The binder covered a patch of a DUF4432 domain-containing protein from Gammaproteobacteria where loops, strands and helices came together, presenting a mixture of acidic, polar and aromatic side chains.

The target sequence was: MSPVATASALHDVLTNHADYPHDYQIIYHSNFGKPILEEGARFLAPISSISPFNDYAKAGLKTWQTYAGPTKGFDEMVFNIQPLADDNHQTLAAVVNKAGDKGASIQFDTRQLPVLTLWKNTDTEKQGYVTGIEPGTSYAYPVTIEREQKRVKQLQPGASTQFDLTYTLLHSSEQVADVEKKIAAIQGDTKVTEDETPIAKE

The starting binder was a 118-residue nanobody: QVQLVESGGGLVQAGGSLRLSCAASGSPVSKLYVGWYRQAPGKQRDFLAVIYKAGSLDYADSVKGRFTISRDNAKNTAYLQMNSLKVEDTAVYYCAAAYSLRLPTEYWGQGTQVTVSS

The two are predicted to dock like this:
Amino acid sequence: MSPVATASALHDVLTNHADYPHDYQIIYHSNFGKPILEEGARFLAPISSISPFNDYAKAGLKTWQTYAGPTKGFDEMVFNIQPLADDNHQTLAAVVNKAGDKGASIQFDTRQLPVLTLWKNTDTEKQGYVTGIEPGTSYAYPVTIEREQKRVKQLQPGASTQFDLTYTLLHSSEQVADVEKKIAAIQGDTKVTEDETPIAKE
Amino acid sequence: QVQLVESGGGLVQAGGSLRLSCAASGSPVSKLYVGWYRQAPGKQRDFLAVIYKAGSLDYADSVKGRFTISRDNAKNTAYLQMNSLKVEDTAVYYCAAAYSLRLPTEYWGQGTQVTVSS
């Protein structure tokens, strides 16, 4: 048997049963904590761009790839990400520990979930030391902003759409290295754009 | 479950000051991101200020230096101190709250009218 990490597949279907078109949005709040999350843990994903959700998150932009240890009085920082994908529109994001021998990854389809929200809540352990790796159809702005930015999708009467995600627990340095290699292959020569201006204010 | 009630609006002359209050119930205000918004007739609702759970603050450029957001955890209330008011500040003012930045703002107060006369 292959020494594949523990994996779980999620398949969601959304159907418009009404007689009129309806808007939809979804964000998958996938949260990860200890023992993966620690000072020096890393966020990994093939991305074309990243920007802070608001002015507050600007201070964390240049260090988006790494996590601080538990920090008293930390307010969450949120980043908007445009992920890159392979020729089959598949991508993945991961969090790995400092040593690179534990982690978790999320594989998803960018046709279904074209954006990624990175949520960092490196508060104290009692208050919540956790990160979110959050594929979605839209960012977490109010719907009016997301509609203006053309990220609100619509289903016609009787139509369906689906969301496919695979969550994988990584428990060896070999498994982490395999994820790093996949991400590097998708990233290729594309440079990451760190845009200090929030996509929208609110 | 969370409820927000604004008060302190009214009529004030240009150059004057008002303090708006946002009384919260159903959750300690210290667990919420609390913001202030306004909507003038015929215009969209505008962001003004937010106080973060740990006490950090952000302001819209249009009010920076004139408006101050604060909170009193013991009274479970957030405030908007508005100084050097202008006629263009005339609007209905709303407080709003959420438990997390990655969630849409879920809880809104009923609004309080502020009218600035010249």

Numbering runs sequentially along each chain and follows no antibody scheme. All structures and effects on binding were computed with a model, not measured. Each variant was compared with the parent sequence, meaning the best design up to that point.

## Variant 1: Y52H

Y52H, in CDR2, left the modelled interface essentially unchanged and was not kept. Like tyrosine, histidine lay against target Y56 and D75, but it lacked the hydrogen bond to target N54. Binder K64 gained a salt bridge to target D55, which may have offset that loss.

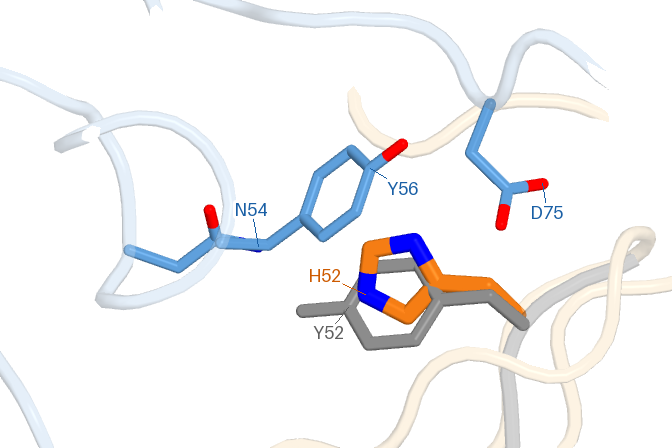
Y52H is shown with the old side chain in gray, the new one in orange, and target N54, Y56 and D75 in blue. These views use one predicted model apiece and draw its polar contacts as dashes; a bond that most other predictions lack is treated as absent in the text.

## Variant 2: K53Y

The neighbouring change K53Y was predicted to strengthen binding and entered the parent sequence. Lysine had made a salt bridge with target E76 and a backbone hydrogen bond to target D75; tyrosine hydrogen-bonded to target D123 instead. The backbones of binder G55 and S56 now bonded to D75, and binder Y52 packed against E76, although binder Y33 lost its hydrogen bond to that glutamate. A better-seated loop seemed to outweigh the lost charge pair.

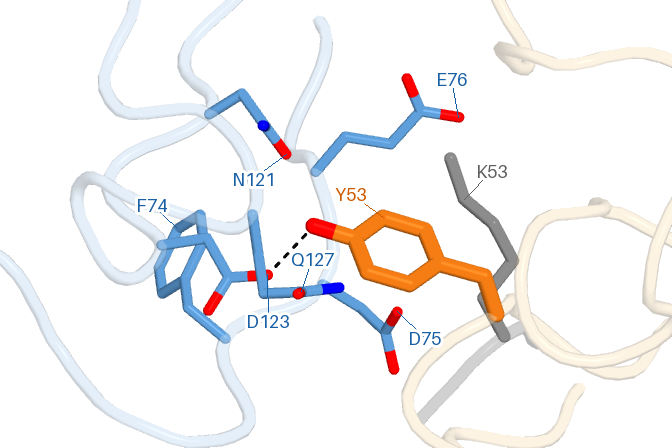
K53Y is shown among target F74, D75, E76 and D123.

## Variant 3: A54V

With A54V, also in CDR2, the modelled interface deteriorated sharply, so alanine stayed. It had rested against target G73 while its backbone bonded to target D75. The variant could not be placed reliably, but a branched side chain was plausibly too bulky so close to the target's loop.

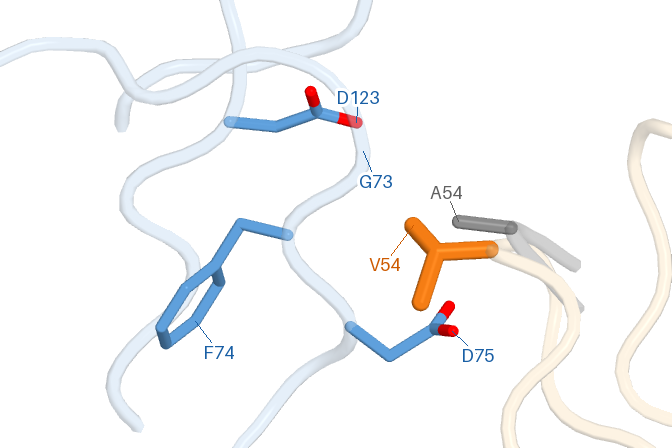
A54V is laid onto the parent's pose beside target G73, F74 and D75.

## Variant 4: Y53F

Y53F was predicted to weaken binding greatly and was discarded. Phenylalanine kept the ring but lacked the hydroxyl, and no dependable binding pose emerged. This suggested that tyrosine's hydrogen bond to target D123 mattered, and that aromatic bulk alone was insufficient.

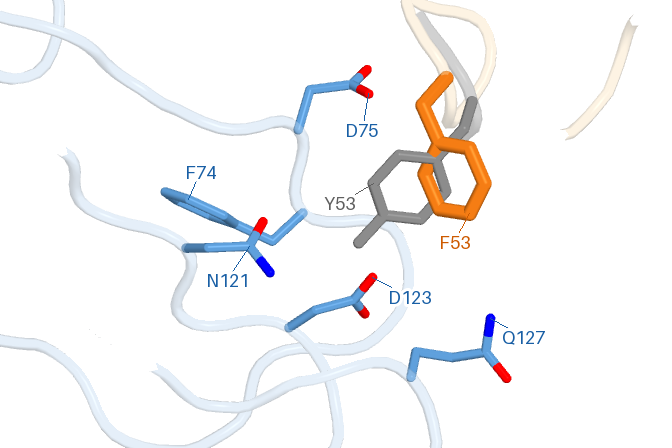
Y53F is shown near target F74, N121 and D123.

## Variant 5: D58K

Reversing a CDR2 charge with D58K made the modelled interface much worse, and the parent sequence stood. The binder's aspartate had sat near target D55, a like charge, so lysine might have seemed a natural partner. Yet it only grazed target K201 and E202, and binder Y52 lost its packing against target E76. Lysine may have been too long for this spot.

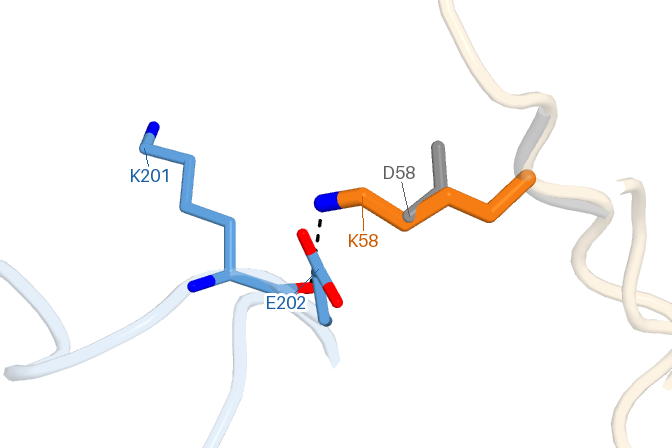
D58K is shown near target K201 and E202, with the parent laid onto the new pose.

## Variant 6: G55D

Predicted binding fell steeply with G55D, which was dropped. The backbone of this CDR2 glycine had hydrogen-bonded to target D75, whereas the variant had no trustworthy pose. The added carboxylate may have repelled D75, or the turn may have needed glycine's unusual backbone freedom.

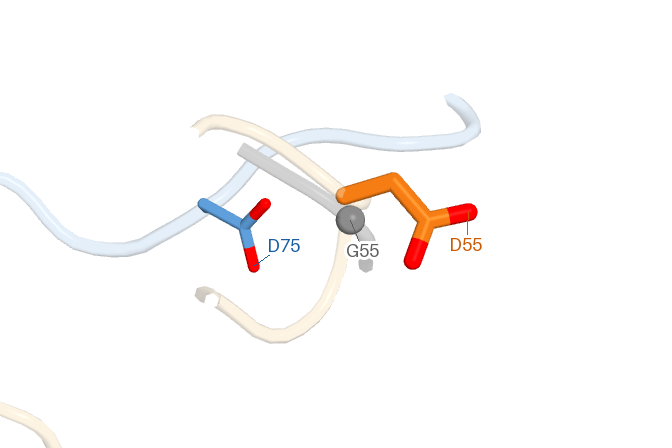
G55D is overlaid on the parent's pose next to target D75.

## Variant 7: S56Q

S56Q caused a large deterioration of the modelled interface, and serine was retained. It had packed against and hydrogen-bonded to target Y56 and D75, with its backbone also engaging D75. Glutamine gave no reliable pose; although also polar, it was probably too long to reproduce such close contacts.

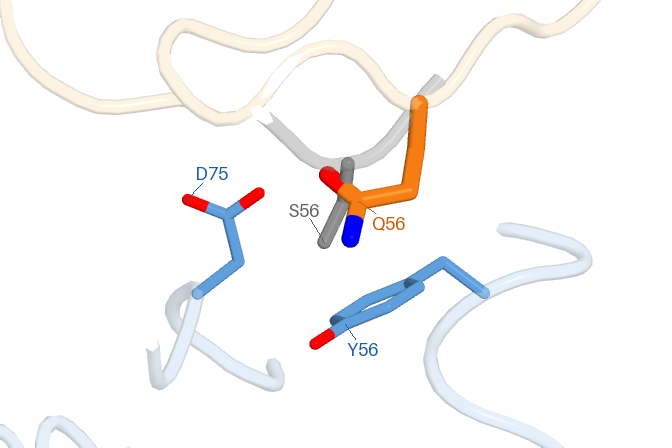
S56Q is shown with target Y56 and D75.

## Variant 8: R102T

In CDR3, R102T was predicted to weaken binding severely and was rejected. Arginine had hydrogen-bonded to target H29 and N31, lain against target W119 and E134, and formed a salt bridge with E134. The variant could not be positioned with confidence, consistent with threonine lacking both the reach and the charge for that role.

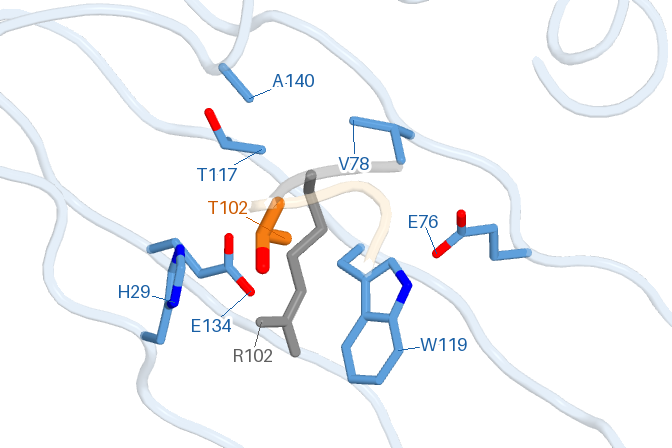
R102T is laid onto the parent's pose among target H29, W119 and E134.

## Variant 9: R102S

R102S also left the modelled interface far poorer, so arginine remained. Again no credible pose replaced the network around target E134. Because serine is unbranched, the shared result pointed to the loss of arginine more than to threonine's shape.

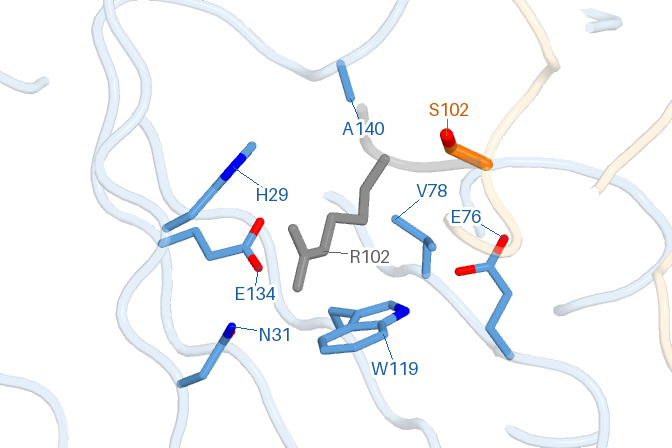
R102S is overlaid on the parent's pose near target H29, N31, W119 and E134.

## Variant 10: D58M

D58M was predicted to weaken binding and was not carried forward. The binder shifted, and methionine lay against target Y141 and A200, whereas aspartate had been near target D55. Binder F47 and L101 gained packing against target P142 and V78, respectively, but binder Y52 lost its hold on target N54, Y56 and D75. The new hydrophobic contacts apparently did not repay the disruption of CDR2.

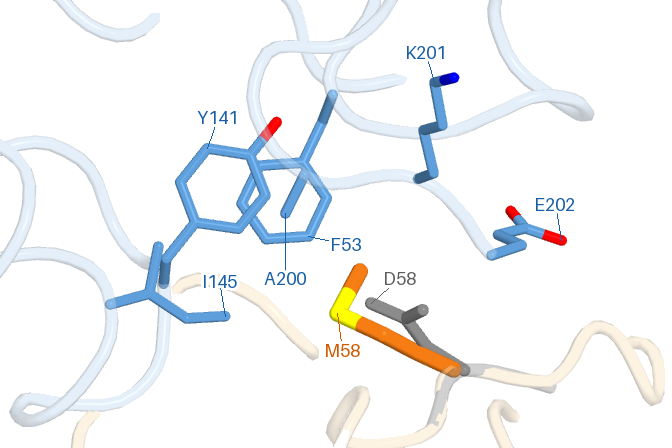
D58M is shown near target Y141 and A200, with the parent superimposed on the new pose.

## Variant 11: L101I

The modelled interface improved with L101I, a CDR3 change that joined K53Y in the parent sequence. Isoleucine preserved leucine's packing against target F53 and E76 and its backbone hydrogen bond to E76, and also reached target E202. Branching nearer the backbone may have fitted this surface better.

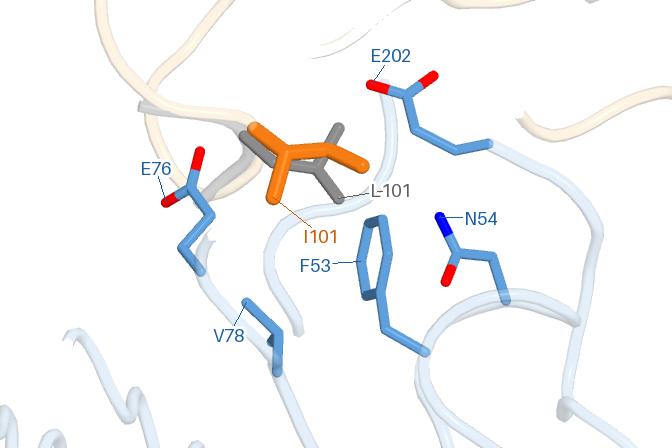
L101I is shown beside target F53, E76 and E202.

## Variant 12: Y33E

Y33E, in CDR1, weakened predicted binding by a wide margin and was set aside. Tyrosine had only brushed target E76 and E202, but glutamate brought a negative charge close to E76, making repulsion a likely cause. Binder Y52 also lost its packing against E76, binder D58 its contact with target N54, and binder K64 its salt bridge to target D55.

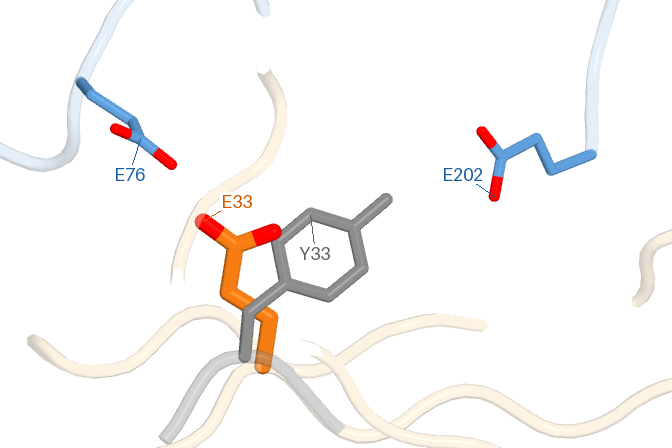
Y33E is shown with target E76 and E202.

## Variant 13: D58Y

The modelled interface deteriorated greatly with D58Y, leaving the parent sequence as it was. Aspartate had been packing against target N54 and Y56, close to the like charge of target D55; tyrosine instead leaned on D55 and hydrogen-bonded to it. Binder Y33 gained a hydrogen bond to target E202, but binder I101 lost contact with E202 and binder K64 lost its salt bridge to D55. The large ring may have displaced a more useful partner.

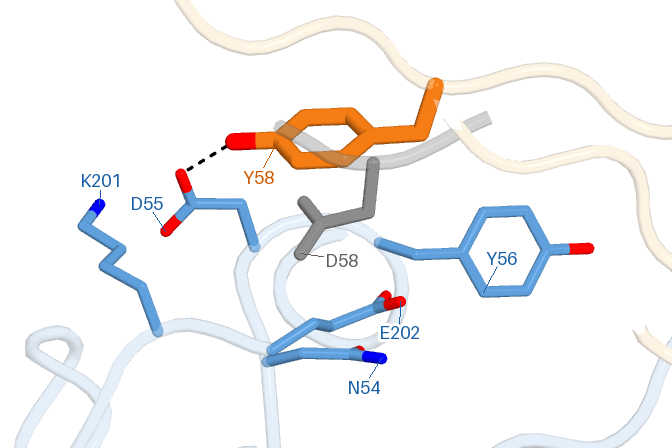
D58Y is shown near target N54, D55 and Y56.

## Variant 14: D58N

D58N was predicted to strengthen binding and was adopted. Asparagine stayed against target Y56, no longer packed against target N54, and hydrogen-bonded to the backbone of target E202. It also removed the like-charge pairing with target D55. Lysine, methionine and tyrosine had removed that too, so the benefit probably lay in doing so with a polar side chain of aspartate's size. Binder I101 lost its contact with E202, suggesting that this contact was dispensable.

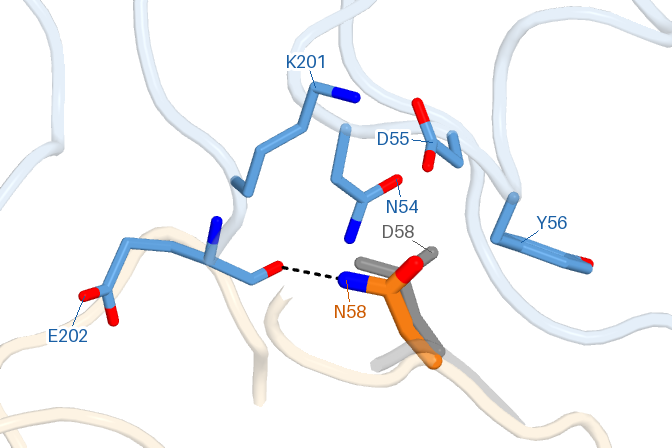
D58N is shown among target D55, Y56 and E202.

## Variant 15: Y52R

With Y52R, predicted binding became far weaker, and tyrosine was kept. Arginine still lay against target Y56 and D75 and added a salt bridge to target E202, but gave up the hydrogen bond to target N54 and the packing against target E76. Binder Y33 gained contacts with E76, and binder A54 with D75. However, binder G55 lost its backbone bond to D75, and binder S56 its packing against Y56 and D75. Since histidine had been tolerated without the N54 bond, the disturbed loop was the likelier explanation.

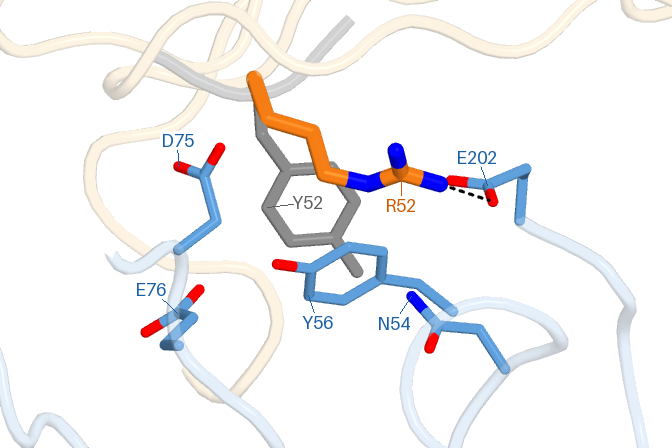
Y52R is shown with target N54, Y56, D75 and E202.

## The resulting design

The best design carried K53Y+D58N+L101I, and its confidently modelled interface was far better than that of the starting nanobody.

Its sequence was: QVQLVESGGGLVQAGGSLRLSCAASGSPVSKLYVGWYRQAPGKQRDFLAVIYYAGSLNYADSVKGRFTISRDNAKNTAYLQMNSLKVEDTAVYYCAAAYSIRLPTEYWGQGTQVTVSS

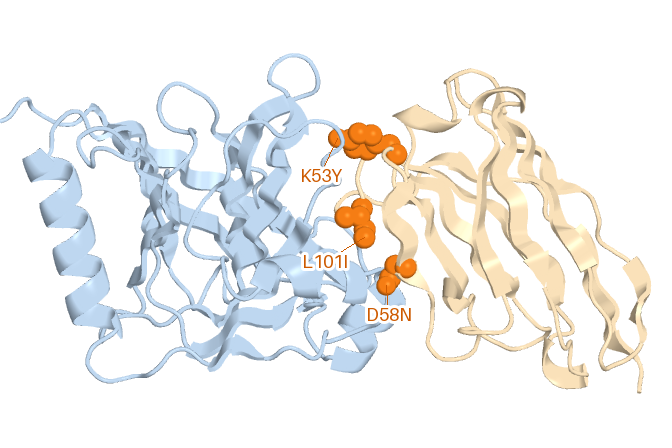
The whole final complex is shown with the target in pale blue, the binder in pale orange, and side chains that differ from the start as orange spheres.

The predictions favored a binder that gripped the target loop from G73 to E76 with both CDR2 and CDR3. In CDR2, that meant an aromatic ring at 52, tyrosine at 53 for target D123, and the small residues A54, G55 and S56, whose backbones bonded to target D75. Position 58 did best with compact, neutral asparagine.

In CDR3, they favored isoleucine over leucine at 101, against target F53 and E76, and the long, positive R102 reaching target W119 and E134. Binder S100 bonded to target E76 and binder L103 touched target H29, while framework residues F47, D61 and K64 added packing and salt bridges, though none of these was varied.

The changes to avoid, according to the predictions, were larger side chains at binder positions 54 to 56, long or bulky ones at 58, arginine at 52, a negative charge at 33, and removal of the Y53 hydroxyl or of R102.